User: What surface of this PD-(D/E)XK nuclease domain-containing protein does the 63-residue minibinder cover?

Target: MDRPQGNIANSSGTVLEQNVVSTFKAKGFEVVKYSFWEKNKNKYGGELILKNVPFESIYGHKAYTEFLLKSKKYNLEIRIECKWQQSPGSVDEKLPYLYLNCVESMLENHIIIIIDGGGYKEGALKWIKESARTRKYQNSNMKNIQIMNIVEFMTWANNNF

Starting binder: SMKSLEQFARNLIKHIEAYEEYLKFSGVSEEEAKAKLEIYVKLLKEVLEAYAKELEEERRRQQ

A model of the two together, with the target as the first chain:
């Protein structure tokens, strides 16, 4: 057996993240951990996908999203959160918390939430999509919050980069 | 940095409101929704009690 069983159990979430990374590497982006980039920003070019990107939650806790896409060529910064759930569970009950963090805590004005795995309840997806569409709770700062599955994300990336 | 207890409570109120609306979209019964919200309401009570103690301590220091 060439690989541990635990890696197989974690690989669906890892495969999602690896697909995002592979998509932007193919488009010329450099993959860097946020902590490495932060320490020496002028070492790096203008086309980056940063990993493990911190933010301070609405409750003051240090938290992380999977990616921050930075591009001087396209003049954008897009925060990317990946949520993977294969069966119904407590993760979809965290979607209100995630949405409020996008609105109140994350610094970027363009945020993509990639939700996949097939396990999210239909009502949960409807709620977060409707909240993003109507810009719920966005009283003073208008953000672009997009909800996509991985196929939609890859299509979006190919159309825009 | 750590947010103030007041800001924590204000954000928790927003969270409870968002979660309540989410539960309505999810179609859970009122009984199930009440049970799910109970832990958040208990947390809010604890936060408000801590905030009240902070205000009382501040008042005493200013005397």
């Amino acid at each position: 057996m060439d690989r541990p069983q635990g890696n197989i159990a974690n690989s669906s979430g890892t495969v999602l993240e690896q697909n995002v990374v592979s998509t932007f590497k193919a488009k010329g982006f450099e993959v860097v951990k946020y902590s490495f980039w932060e320490k020496n920003k002028n070492k790096y070019g203008g086309e980056l996908i940063l990993k493990n990107v911190p933010f301070e939650s609405i409750y003051g806790h240090k938290a992380y999203t999977e990616f921050l896409l930075k591009s001087k060529k396209y003049n954008l910064e897009i925060r990317i959160e990946c949520k993977w759930q294969q069966s119904p569970g407590s993760v979809d009950e965290k979607l209100p918390y995630l949405y409020l963090n996008c609105v109140e805590s994350m610094l970027e004005n363009h945020i993509i939430i990639i939700i996949d795995g097939g396990g999210y309840k239909e009502g949960a997806l409807k709620w977060i999509k409707e909240s993003a569409r109507t810009r719920k709770y966005q009283n003073s700062n208008m953000k672009n919050i997009q909800i996509m599955n991985i196929v939609e994300f890859m299509t979006w990336a190919n159309n825009n980069f | 940095s750590m947010k103030s207890l007041e800001q924590f409570a204000r954000n928790l109120i927003k969270h409870i409101e968002a979660y309540e609306e989410y539960l309505k979209f999810s179609g859970v019964s009122e009984e199930e929704a009440k049970a799910k919200l109970e832990i958040y309401v208990k947390l809010l009570k604890e936060v408000l009690e801590a905030y009240a103690k902070e205000l009382e301590e501040e008042r005493r220091r200013q005397q």

Expert: It covers a largely helical patch, where the target's P96, Y97, L100, A124 and W127 offer hydrophobic surface alongside acidic E93 and E104. Target loops add I58, Y59, K136 and Y137. The binder's first helix makes most of the contacts, and its second supplies a salt bridge from K36 to target E93. All structures and outcomes here are computed, and none has been confirmed by experiment.

Each mutant is compared with the parent sequence, meaning the best design up to that point.

User: What does N11D+H15D+F25E do?

Expert: Along the first helix, N11 hydrogen-bonds to the backbone of target I58, H15 hydrogen-bonds to target Y59 and lies against Y97 and L100, and F25 rests on target K126 and W127. Predicted binding is far weaker, with no reliable placement of the binder. Three new carboxylates may be costly on this partly nonpolar surface, but their effects can't be separated.

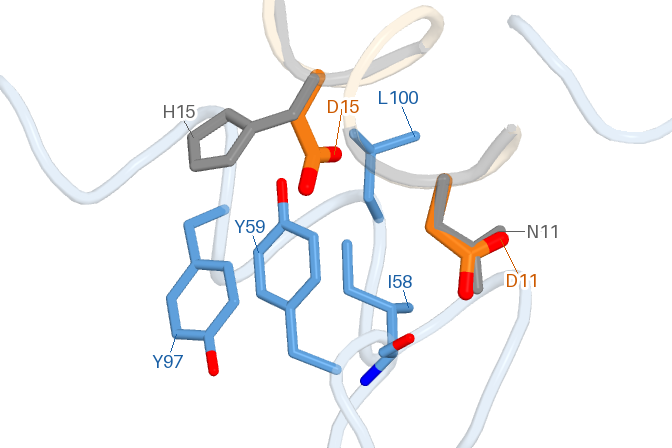
H15D and N11D are overlaid on the parent pose near target I58, Y59, Y97 and L100, with old side chains gray, new ones orange and target residues blue. The close-ups each come from a single predicted structure, whose polar contacts are dashed; the text follows the consensus of the predictions, so the two can differ.

User: And Y22L?

Expert: Y22, in the first helix, hydrogen-bonds to the backbone of target D92 and contacts E93, P96, A124 and W127. This mutant is expected to be a much stronger binder and becomes the parent sequence. Leucine keeps the contacts with target P96, A124 and W127 and gives up the hydrogen bond, suggesting that a smaller, nonpolar side chain suits this hydrophobic spot. Elsewhere, binder K14, H15 and L44 gain contacts with target Y137, P96 and Y59, respectively.

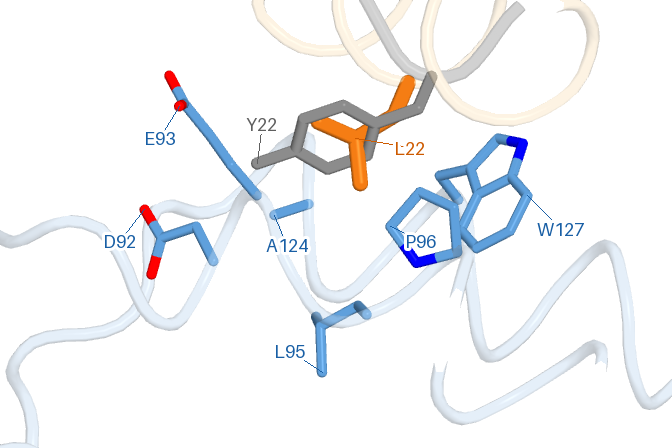
Y22L is shown among target D92, E93, P96, A124 and W127.

User: How about Q7G+H15Q+F25L?

Expert: First-helix Q7 grazes target E104, H15 bonds to target Y59, and F25 covers target G123, K126 and W127. The calculation strongly disfavors the mutant and finds no dependable pose. Glycine may loosen the helix, and glutamine may fit less well than the histidine ring, though neither change is tested alone.

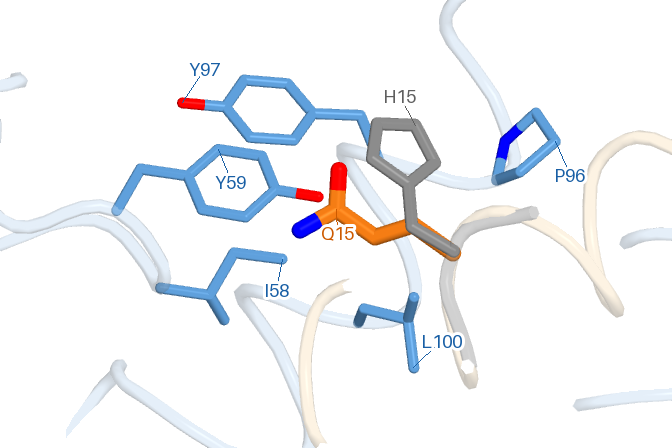
H15Q is overlaid on the parent pose beside target Y59, P96, Y97 and L100.

User: What happens with K3E+F8Y+L22E?

Expert: Early in the first helix, K3 touches target I58 and F8 touches target Y59, while L22 sits against target P96, A124 and W127. Predicted binding is much weaker, and the bound arrangement is uncertain. Burying a charge at position 22 is a plausible cause, although the other changes may contribute.

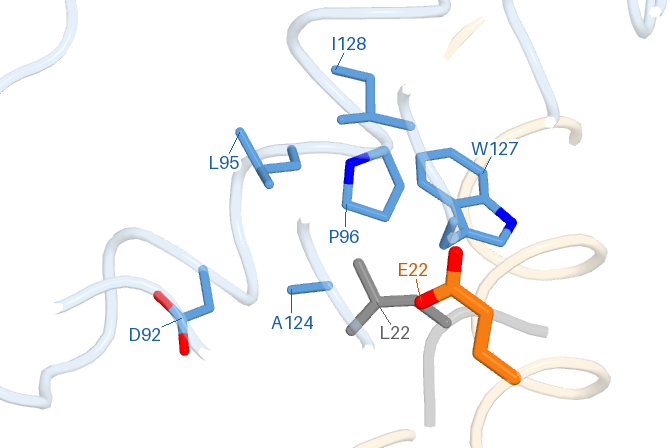
L22E is overlaid on the parent pose among target L95, P96, A124 and W127.

User: What about L22I?

Expert: This replaces the same leucine, on target P96, A124 and W127, with its isomer. The mutant is expected to be a weaker binder. Isoleucine keeps those partners and adds target V91 and L95, but binder K36 loses its salt bridge and L44 leaves target Y59. Branching nearer the backbone may shift how the binder sits, so extra local contacts need not help overall.

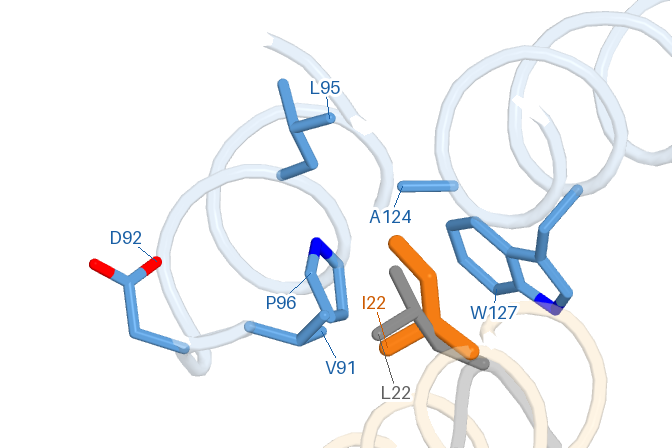
L22I is shown with target V91, L95, P96, A124 and W127.

User: And A18V+L22Q+F25N?

Expert: First-helix A18 nestles against target W127 and Y137, and L22 and F25 touch that same tryptophan. The combination is heavily disfavored by the calculation, leaving no trustworthy pose. Crowding at 18 or added polarity at 22 and 25 could be responsible.

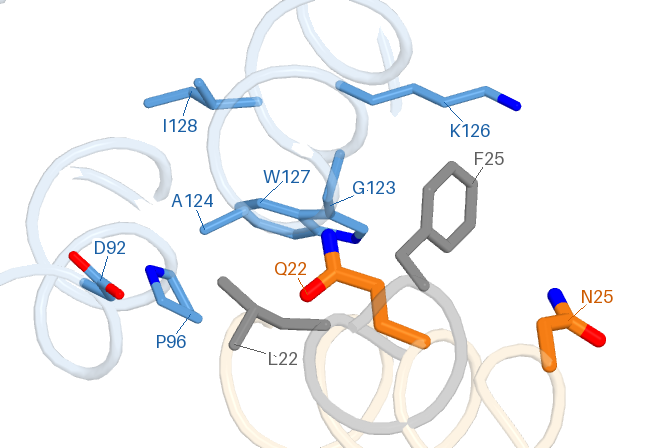
L22Q and F25N are overlaid on the parent pose near target P96, G123, A124, K126 and W127.

User: What does A18V do alone?

Expert: Alanine presents just a methyl group to target W127 and Y137. With valine, predicted binding is far weaker, again without a settled pose. There is probably too little room for a branched side chain. This change is damaging by itself, so the previous mutant says little about its other two.

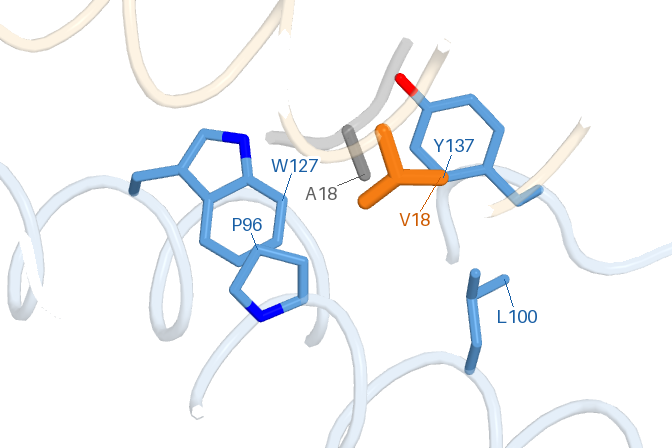
A18V is shown beside target P96, L100, W127 and Y137.

User: How does Q7K fare?

Expert: Q7 only brushes target E104. The calculation favors this mutant, so Q7K joins Y22L in the parent sequence. The lysine makes no lasting target contact. Binder N11 regains a hydrogen bond to target I58 that was lost with Y22L, while H15 and L44 lose some packing. A positive charge near target E104 might help, but the contacts don't explain the gain.

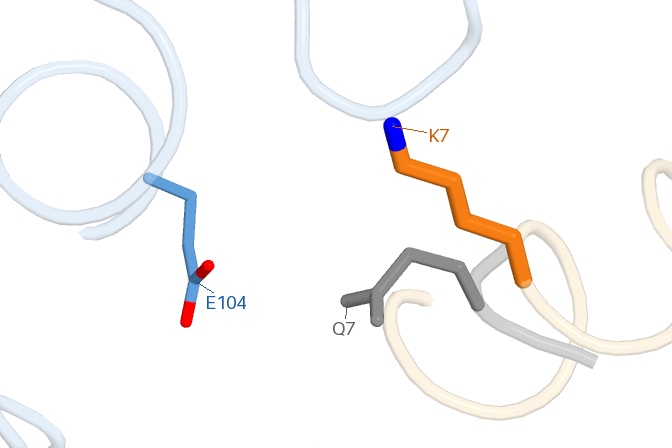
Q7K is shown with target E104.

User: And K14E?

Expert: K14, in the first helix, forms a salt bridge with target E104 and lies along L100 and Y137. The mutant is expected to be a far weaker binder, and it has no convincing placement. Reversing the charge probably turns attraction to E104 into repulsion.

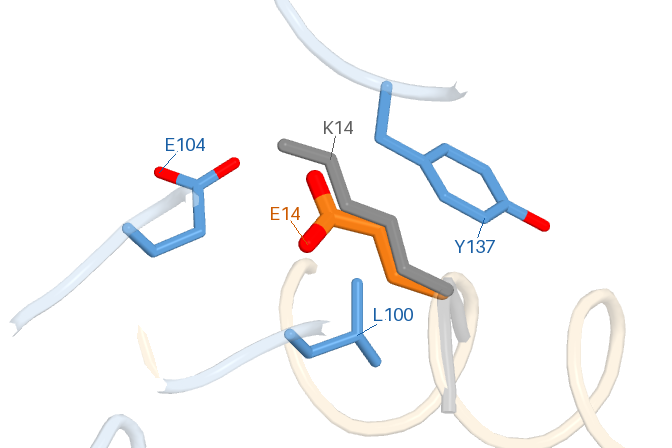
K14E is overlaid on the parent pose near target L100, E104 and Y137.

User: What about F8K+K14R+A18V?

Expert: F8 contacts target Y59, K14 pairs with target E104, and A18 faces target W127 and Y137. Predicted binding is much weaker, with the pose unresolved. A18V could account for that by itself, so whether arginine can replace lysine at 14 remains open.

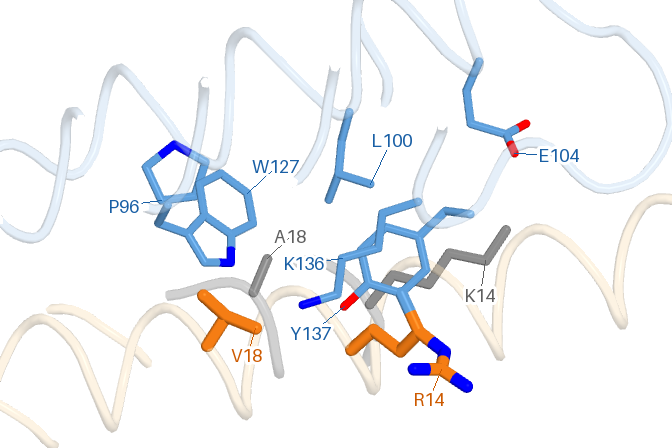
A18V and K14R are shown with target L100, E104, W127 and Y137.

User: What does Y51K do?

Expert: Y51 lies in the binder's second helix and has no consistent contact with the target. The change is disfavored by the calculation. Lysine makes no such contact either, though binder N11 loses its hydrogen bond and H15 gains a contact with target P96. The cause is unclear, but the tyrosine may support the binder's own fold.

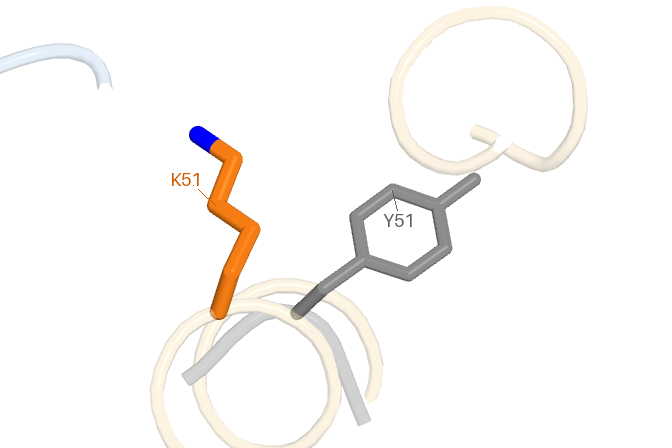
Y51K is shown with the parent binder overlaid on the new pose and no target residue close enough to draw.

User: And N11Y+A18S+F25K?

Expert: N11 bonds to the backbone of target I58, while A18 and F25 both touch target W127. A much weaker binder is expected, and no clear pose emerges. Bulk at 11 or polar groups around the tryptophan could be at fault, but no single change can be blamed.

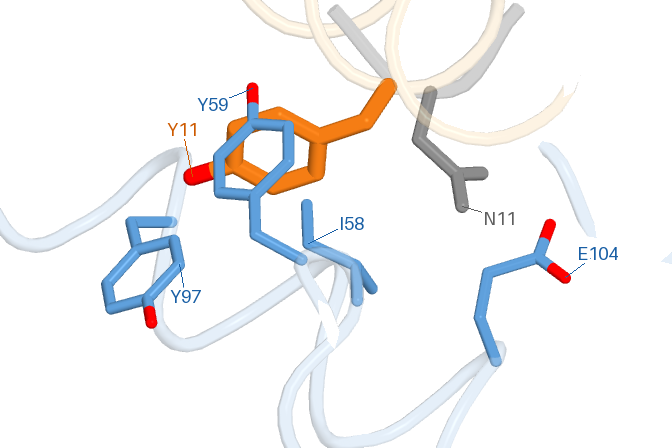
N11Y is overlaid on the parent pose beside target I58, Y59, Y97 and E104.

User: How about F25A?

Expert: The F25 ring spans target G123, K126 and W127. Predicted binding is about the same, so the parent sequence stays. Alanine reaches only G123, while binder E17 gains a hydrogen bond to target Y137, and L22 and K36 add packing with target L95 and E93. These adjustments may offset the missing ring.

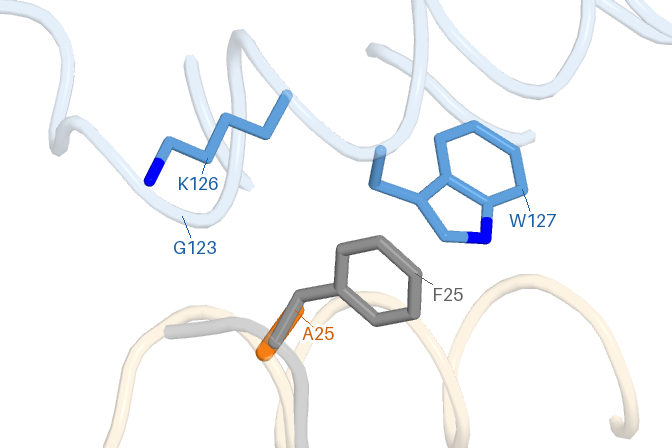
F25A is shown against target G123, K126 and W127.

User: And L12A?

Expert: L12, in the first helix, leans on target Y59. This mutant is expected to be a weaker binder. Alanine still touches Y59, and binder L44 now does too, but a methyl group probably covers the ring less well than leucine does.

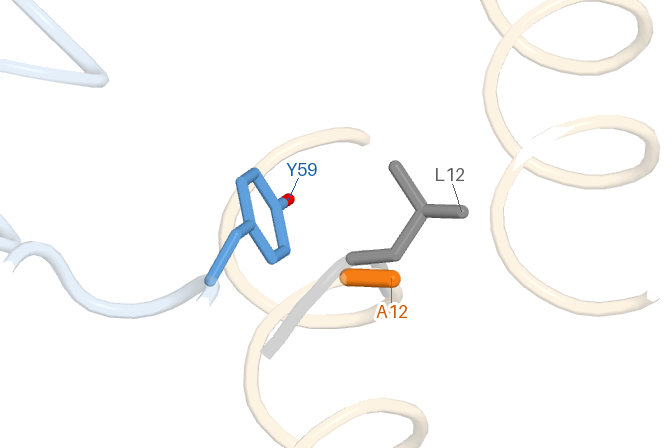
L12A is shown next to target Y59.

User: What happens with F25A+S26I+A35K?

Expert: F25 covers target G123, K126 and W127, its neighbor S26 skims target K121, G123 and A124, and second-helix A35 has no regular target partner. Predicted binding is stronger, and all three changes enter the parent sequence. I26 settles against the residues that serine only skimmed, A25 keeps target G123, and K35 finds no stable partner. Binder L23 and K36 also gain packing with target E93. Since F25A alone makes little difference, isoleucine's added nonpolar surface is a likely explanation, though A35K or the combination could matter.

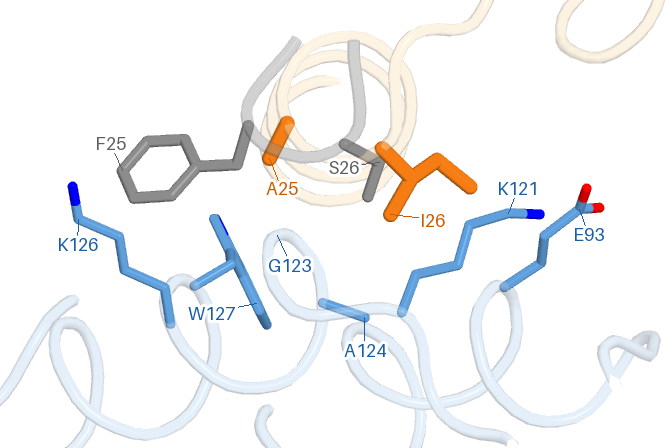
F25A and S26I are shown with target K121, G123, A124, K126 and W127.

User: What about A18T?

Expert: A18 still sits against target W127 and Y137. The calculation disfavors the change. Threonine keeps both contacts and adds target K136. Like valine, it branches close to the backbone, so the result again suggests a tight space, or a helix better served by alanine.

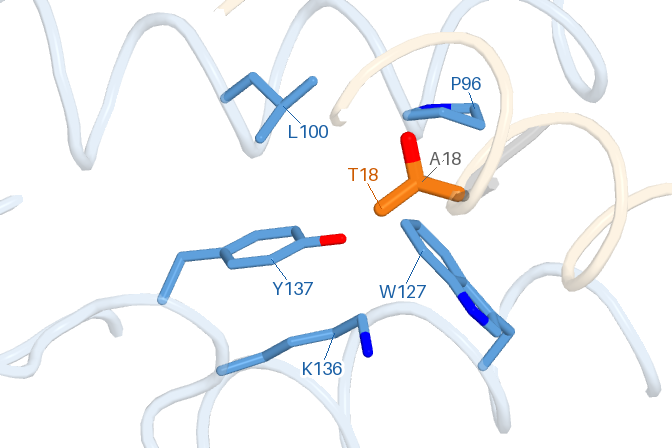
A18T is shown among target L100, W127, K136 and Y137.

User: And E17W?

Expert: In the current parent sequence, first-helix E17 hydrogen-bonds to target Y137. Predicted binding is essentially unchanged, and the change isn't kept. Tryptophan lies against Y137 while binder E21 takes up a hydrogen bond to it, which may make for an even trade.

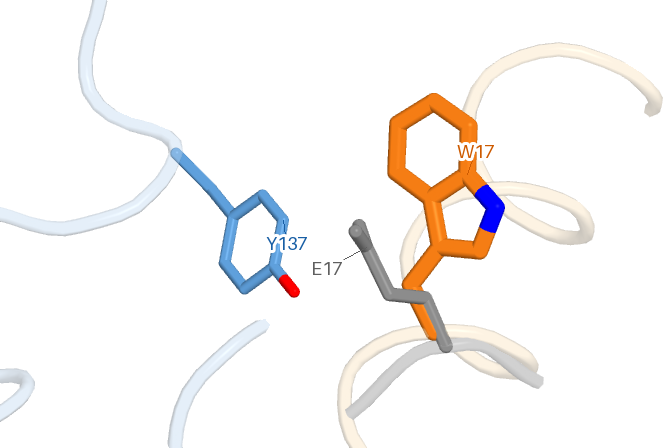
E17W is shown beside target Y137.

User: Which design comes out best overall?

Expert: The one carrying Q7K+Y22L+F25A+S26I+A35K. It has a confidently modelled interface and is expected to be a much stronger binder than the starting design.

Its sequence is: SMKSLEKFARNLIKHIEAYEELLKAIGVSEEEAKKKLEIYVKLLKEVLEAYAKELEEERRRQQ

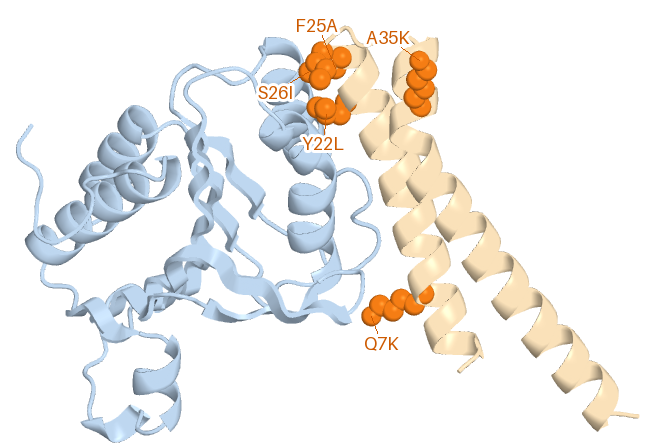
The whole final complex is shown with the target pale blue, the binder pale orange and side chains that differ from the start as orange spheres.

User: So what does this target want from a binder?

Expert: The predictions favor a helix whose nonpolar side chains closely match the space around target W127. That means alanine at binder position 18 and leucine, in preference to tyrosine or isoleucine, at 22. Isoleucine at 26 probably helps by extending this face toward target K121 and G123.

Toward the helix's other end, they favor leucine over alanine at 12, against target Y59, and lysine at 14, paired with target E104. Lysine at 7 and tyrosine at 51 are preferred for less obvious reasons. Binder F8, N11 and H15 meet the target's I58 and Y59 loop, and binder Y19, L23 and K36 meet target E93, but none of these is tested alone. Position 17 tolerates tryptophan, and 25 tolerates alanine.

The calculation argues most clearly against valine or threonine at 18 and a negative charge at 14. Polar replacements for H15 or L22 also look risky, although that evidence comes only from mutants with several changes.